# Nanobody substitutions against a Frankiaceae DUF952 domain-containing protein

The target was a DUF952 domain-containing protein from Frankiaceae.

Target sequence: MICHLVGRSEWAAGADGYRPASLASEGFIHFSAPEQAVATANRYYAGRADLLLVVVNPERLSAELRWEPPAPVTPAGQAPAGGTPAPGELFPHLYGTIDTAAVTIVVPFPPDPDGVFRVLPSLW

Starting nanobody, numbered sequentially along its chain: QLQLVESGGGLVQAGGSMRLSCAASGTISNLDLGWHRQAPGKQRELVAKIEGTTPTYDDSVKGRFTISRDNTKNTVYLQMNSLKVEDTAVYYCAALSRGPIRQMYWGQGTQVTVSS

Here is the predicted structure of the unmutated complex.
């Protein structure tokens, strides 16, 4: 399973075809492995109370998925908080849109009360 | 966007009872519903869920807690009996949609404090 982090309003606005800004500007959609998602949330989305975790089965994706070094710019253009990725760490990048059939569940991903993300949300 | 609002929390002595309510801003008949809780320093955990008419309970609350739903009032309930200090937590109402994409929703939470 791989995960996509997105604000509630941006996800809702894509009901007729979700196209995050990175797809136009970088050519791909940013994903994380489950073990990368908490660090990614702190790094790029610190203090965000409106995040969703979009859980995806990569075997149901039609577009090309590549495991690549992190891009030089953050998703949504925010400066990273909580450091940089480890040297040599690879991230899933999807070169196309997300198939609806590949989405397993969408779950709210709030930080702890102090604004820090520590644990992935329960998936039902 | 579906909104969930919990009520009924507060202070209760161990061995006591409390009923939590969760009012939804829309129709719940096509939703699965649940209650989760988060104690200080712990992860949020499932307490009870009701999928259609079928309830499921965490072992720690089985026989003491009862989840129910009233689709005509767009409300889900948690009856909590024989309360223990260990039940002290913020309780969150949860809903899961049944569409092609399963979307989860949370309420804001209500504090339950069980005193000895």
């Amino acid at each position: 399973m791989i995960c996509h982090l997105v604000g509630r309003s941006e996800w809702a606005a894509g009901a007729d075809g979700y196209r995050p800004a990175s797809l136009a500007s970088e050519g791909f959609i940013h994903f994380s492995a489950p073990e990368q998602a908490v660090a990614t949330a702190n790094r790029y989305y610190a203090g965000r109370a409106d995040l969703l975790l979009v859980v995806v089965n990569p075997e149901r994706l039609s577009a090309e998925l590549r495991w690549e070094p992190p891009a030089p710019v953050t998703p949504a253009g925010q400066a990273p908080a909580g450091g940089t990725p480890a040297p040599g760490e690879l991230f899933p990048h999807l070169y196309g849109t997300i198939d609806t059939a590949a989405v397993t569940i969408v779950v709210p991903f709030p930080p702890d009360p102090d604004g820090v993300f520590r644990v992935l949300p329960s998936l039902w | 966007q579906l909104q969930l609002v919990e009520s009924g929390g507060g202070l209760v002595q161990a061995g006591g009872s409390m009923r939590l309510s969760c009012a939804a801003s829309g129709t719940i008949s096509n939703l699965d519903l649940g209650w989760h809780r988060q104690a200080p320093g712990k992860q949020r955990e499932l307490v009870a869920k009701i999928e259609g008419t079928t309830p499921t309970y965490d072992d720690s609350v089985k026989g003491r807690f009862t989840i129910s739903r009233d689709n005509t009032k767009n409300t889900v309930y948690l009856q909590m009996n024989s309360l223990k200090v260990e039940d002290t937590a913020v309780y969150y109402c949860a809903a899961l949609s049944r569409g092609p994409i399963r979307q989860m929703y949370w309420g804001q939470g209500t504090q339950v404090t069980v005193s000895s």

All structures and binding effects described here were computed, and none was measured.

## Step 1: M to L at position 104

Binder M104, in CDR3, shared a backbone hydrogen bond with target V106 and rested against V107, P108 and W124. Replacing it with leucine was expected to reduce affinity sharply. No reliable binding mode emerged, perhaps because the starting interface could not accommodate a branched, less flexible side chain.

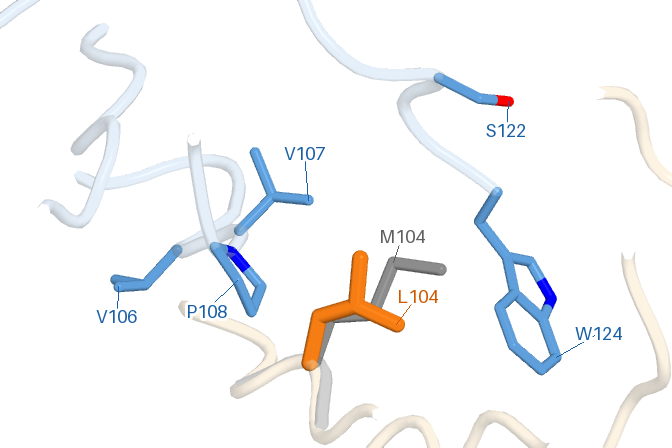
M to L at position 104, overlaid on the parent's pose, with the old side chain gray, the new one orange and target V106, V107, P108, S122 and W124 blue. Throughout, dashed lines are the polar contacts of just the one model drawn; the text follows the consensus of the predictions, so the two can differ.

## Step 2: R to V at position 102

In CDR3, R102 paired its backbone with that of target V106. A large loss of affinity was expected with valine, and the variant could not be placed confidently. Valine can form the same backbone bond, so the contacts did not explain the loss.

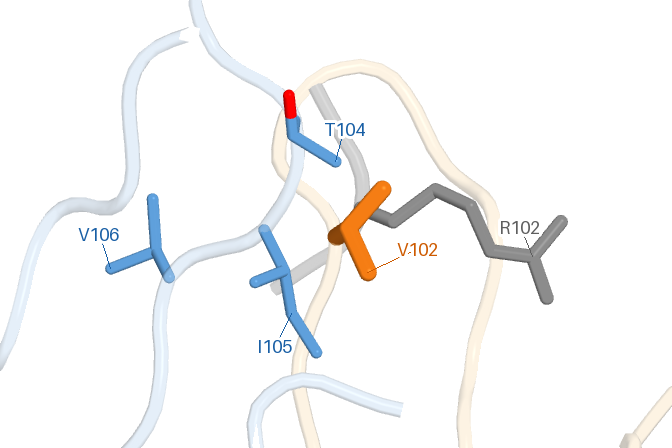
R to V at position 102, beside target T104, I105 and V106.

## Step 3: Q to V at position 103

The next CDR3 residue, Q103, lay against target V106. Substituting valine was expected to reduce affinity greatly. The resulting complex was uncertain, but the shorter side chain may have covered too little of the target.

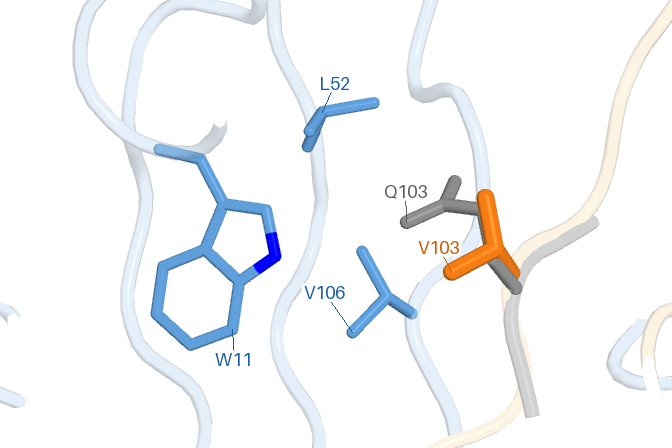
Q to V at position 103 on the parent's pose, with target W11, L52 and V106.

## Step 4: L to E at position 96

L96 of CDR3 contacted target I105 and W124. With glutamate there, expected affinity fell steeply. No dependable pose was found, plausibly because burying a charge between these hydrophobic residues was costly.

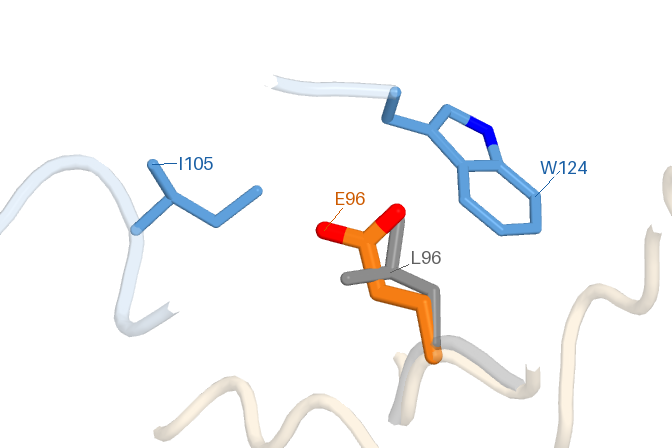
L to E at position 96 on the parent's pose, with target I105 and W124.

## Step 5: R to I at position 102

Isoleucine replaced binder R102, a backbone partner of target V106. The substitution was expected to reduce affinity markedly. As with valine, the binder's placement became uncertain for no evident reason.

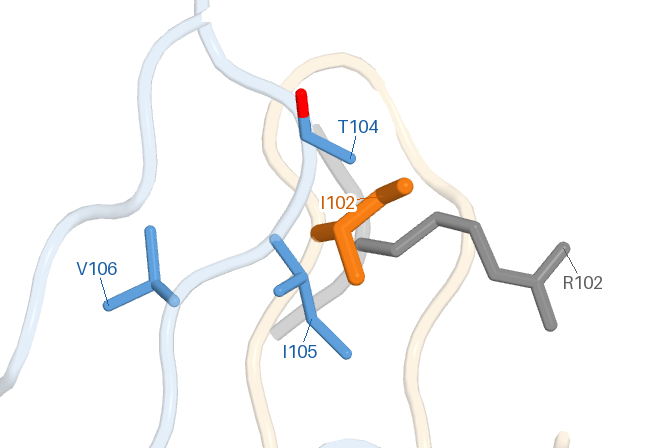
R to I at position 102 on the parent's pose, with target T104, I105 and V106.

## Step 6: L to I at position 33

L33, in CDR1, only grazed target W124. Isoleucine was expected to reduce affinity substantially and gave no trustworthy complex. With so little direct contact, the cause may have been altered packing within the nanobody.

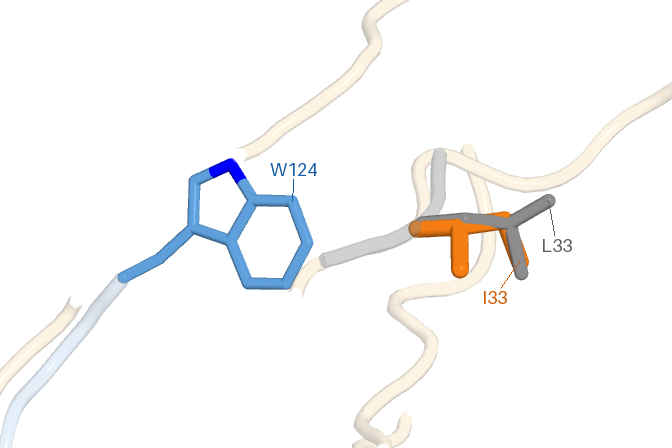
L to I at position 33 on the parent's pose, near target W124.

## Step 7: R to W at position 102

Binder R102, bonded through its backbone to target V106, became tryptophan. Expected affinity dropped far below the parent's, and the pose was unresolved. Small and large hydrophobic replacements had fared alike, suggesting that this parent depended on arginine in a way its contacts did not reveal.

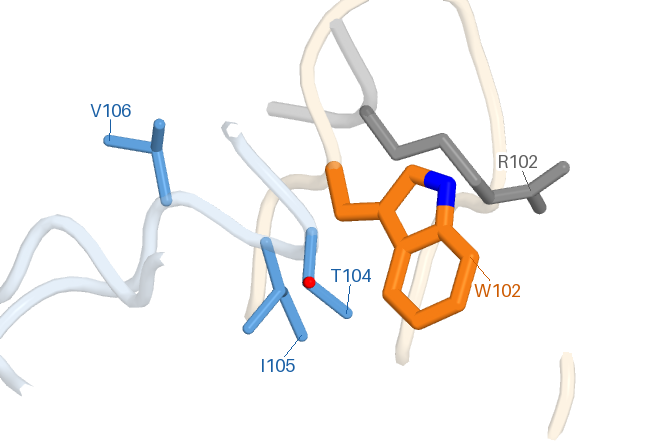
R to W at position 102, beside target T104, I105 and V106.

## Step 8: D to N at position 32

D32 of CDR1 touched target W124. Its neutral counterpart, asparagine, was expected to reduce affinity severely. No convincing interface formed, and since size hardly changed, charge or hydrogen bonding may have mattered.

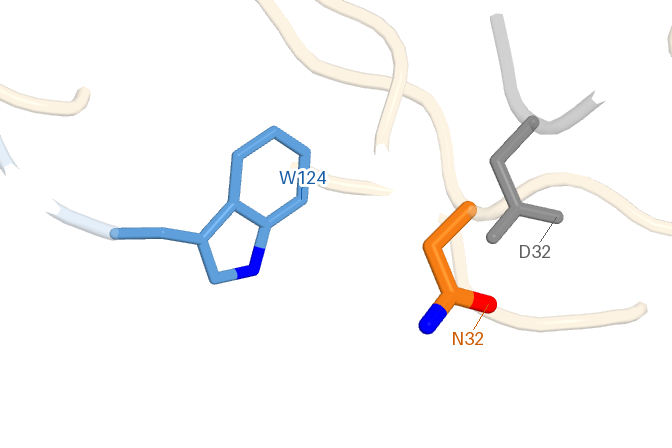
D to N at position 32, near target W124.

## Step 9: Q to Y at position 103

The parent was still the starting nanobody, whose Q103 contacted target V106. Tyrosine was expected to enhance affinity greatly, and this variant became the parent.

Y103 kept the V106 contact and reached target W11, in a helix, adding both packing and a hydrogen bond. Binder framework residue R44 also gained a backbone hydrogen bond to target S122. The long aromatic side chain with its polar tip probably bridged V106 and W11, a span too wide for valine.

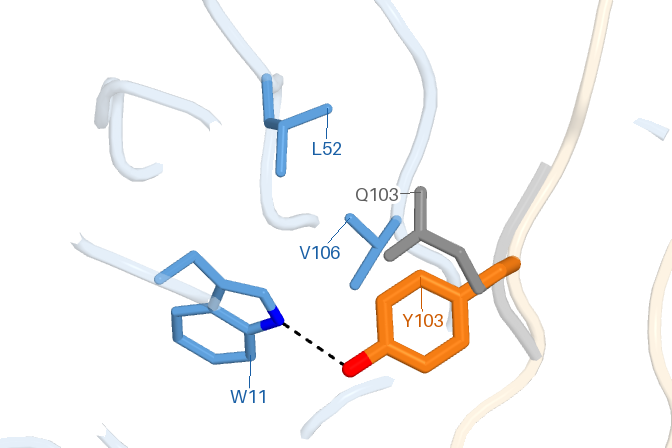
Q to Y at position 103, with target W11, L52 and V106.

## Step 10: M to W at position 104

In the new parent, M104 sat among target I105, V107, L123 and W124, its backbone bonded to V106. Tryptophan was expected to reduce affinity heavily. The variant lacked a credible pose, probably because the rigid ring system was too bulky for this site.

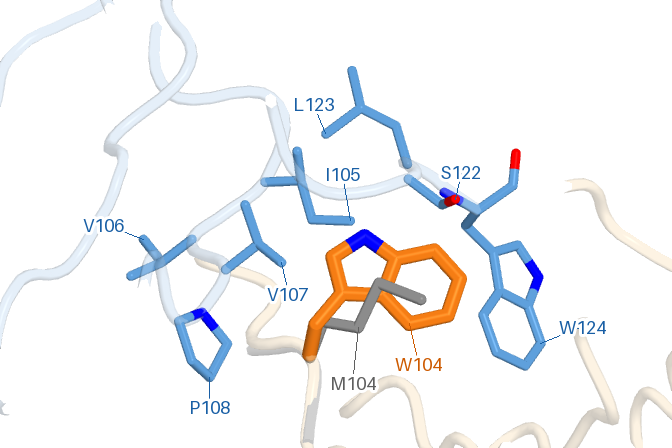
M to W at position 104 on the parent's pose, with target I105, V107, L123 and W124.

## Step 11: R to V at position 102

With Y103 in place, binder R102 still made only its backbone bond to target V106. Valine was now expected to enhance affinity, and it was carried forward.

V102 preserved that bond and settled against target I105, which binder L96 no longer touched. A small, β-branched residue likely suited pairing with this hydrophobic strand. Only Y103 distinguished this variant from that of step 2, suggesting that tyrosine anchored the loop well enough for valine to help.

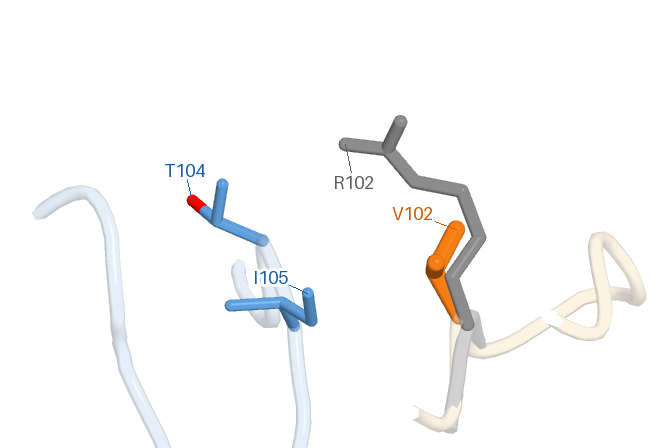
R to V at position 102, beside target T104 and I105.

## Step 12: K to I at position 49

K49, in CDR2, leaned on target W124. A steep decline in affinity was expected from isoleucine. No pose could be trusted, though the shorter, uncharged residue may have lacked lysine's reach or its attraction to an aromatic ring.

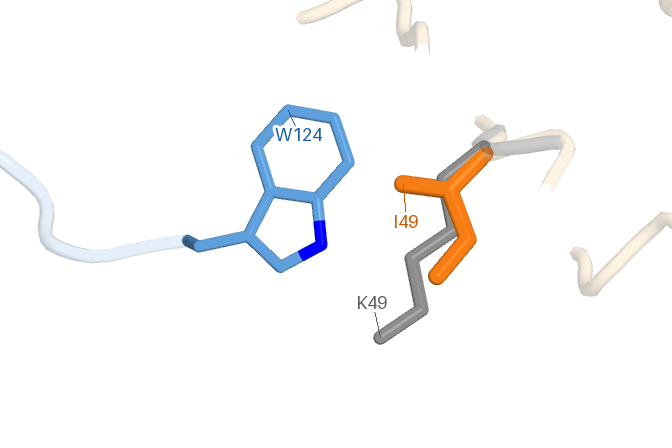
K to I at position 49 on the parent's pose, near target W124.

## Step 13: M to L at position 104

In the parent carrying V102 and Y103, M104 contacted target V107, L123 and W124 and bonded to the V106 backbone. Here leucine was expected to enhance affinity, and the variant became the parent.

L104 retained these interactions and added target I105. Elsewhere, binder H36 met target W124 as binder D32 lost that contact, binder I101 reached target V106, and binder W106 hydrogen-bonded to the target S122 backbone. Given step 1, leucine's branched shape apparently fitted this hydrophobic site only after one or both neighbouring substitutions had adjusted the interface.

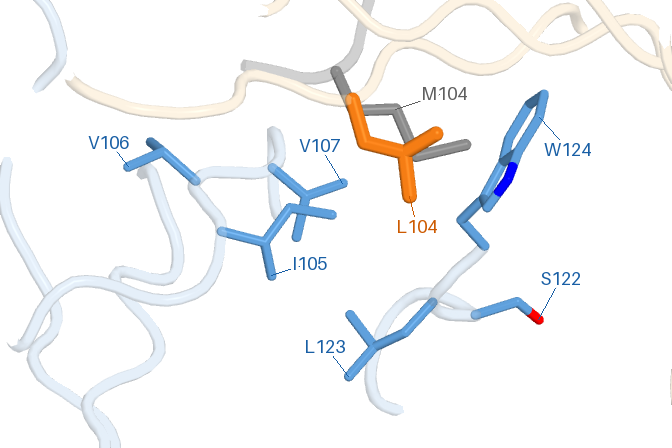
M to L at position 104, with target I105, V106, V107, L123 and W124.

## Step 14: L to E at position 104

Binder L104 was surrounded by target I105, V107, L123 and W124. Glutamate was expected to reduce affinity drastically. The complex became uncertain, consistent with a charged group being unsuited to nonpolar surroundings.

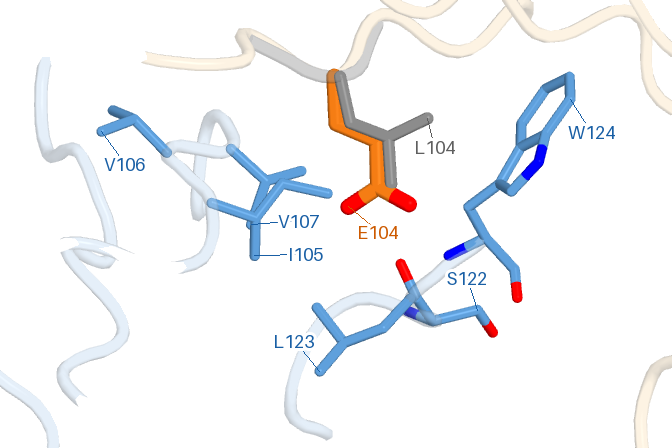
L to E at position 104 on the parent's pose, with target I105, V107, L123 and W124.

## Step 15: V to W at position 102

Binder V102 touched target I105 and paired with the V106 backbone. Exchanging it for tryptophan was expected to reduce affinity, so valine stayed.

W102 kept these interactions, but the contacts that binder H36, I101 and W106 had gained in step 13 disappeared. Binder D32, L96 and W106 returned to target W124, I105 and P108, respectively. The larger ring may have pushed the interface back toward its starting arrangement.

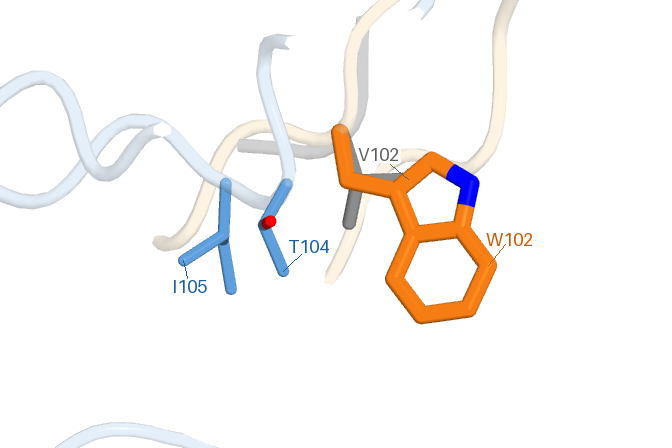
V to W at position 102, beside target T104 and I105.

## Step 16: L to S at position 104

Serine replaced binder L104, which filled the space between target I105, V107, L123 and W124. Affinity was expected to fall considerably. No reliable pose remained, probably because a small polar residue left the hydrophobic site unfilled.

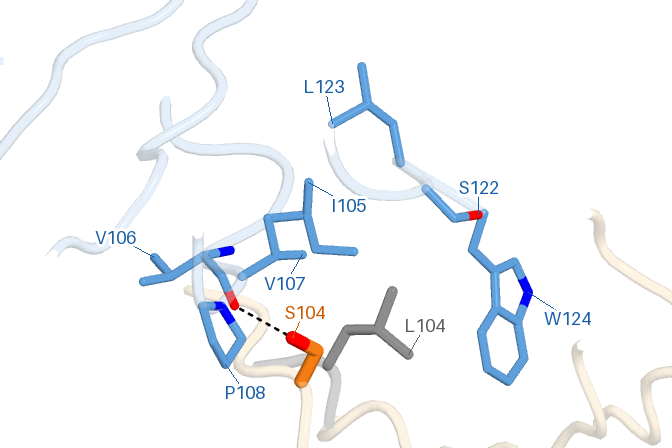
L to S at position 104, with target I105, V107, L123 and W124.

## The combined substitutions at positions 102, 103 and 104

The best design came from step 13 and combined R to V at position 102, Q to Y at position 103 and M to L at position 104. Together these were expected to enhance affinity greatly over the start, and the interface was modelled with confidence.

Final sequence: QLQLVESGGGLVQAGGSMRLSCAASGTISNLDLGWHRQAPGKQRELVAKIEGTTPTYDDSVKGRFTISRDNTKNTVYLQMNSLKVEDTAVYYCAALSRGPIVYLYWGQGTQVTVSS

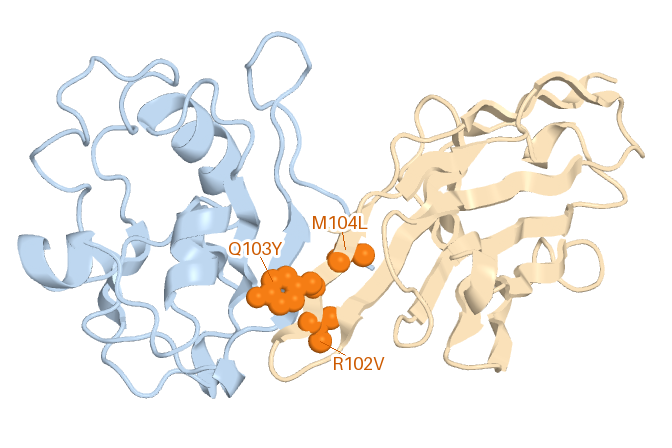
The final complex, with the target pale blue, the binder pale orange and the substituted side chains as orange spheres.

The predictions favored a CDR3 running along the target's I105–V107 strand, with binder positions 102 and 104 forming backbone bonds to target V106. They preferred a compact hydrophobic residue at 102 against target I105, tyrosine at 103 reaching target W11, and a medium-sized aliphatic residue at 104 among target I105, V107, L123 and W124. Binder I101 covered target T100, V103 and V106, while binder H36, K49, A94 and L96 gathered around target W124. Framework hydrogen bonds joined binder Q1 to target R8 and binder W106 to target S122.

The predictions disfavored negative charge at binder positions 96 and 104, tryptophan at 102 or 104, serine at 104 and valine at 103, as well as the single replacements tried for D32, L33 and K49. Context also mattered: V102 and L104 were each expected to reduce affinity sharply alone, and were favored only in parents that already carried Y103.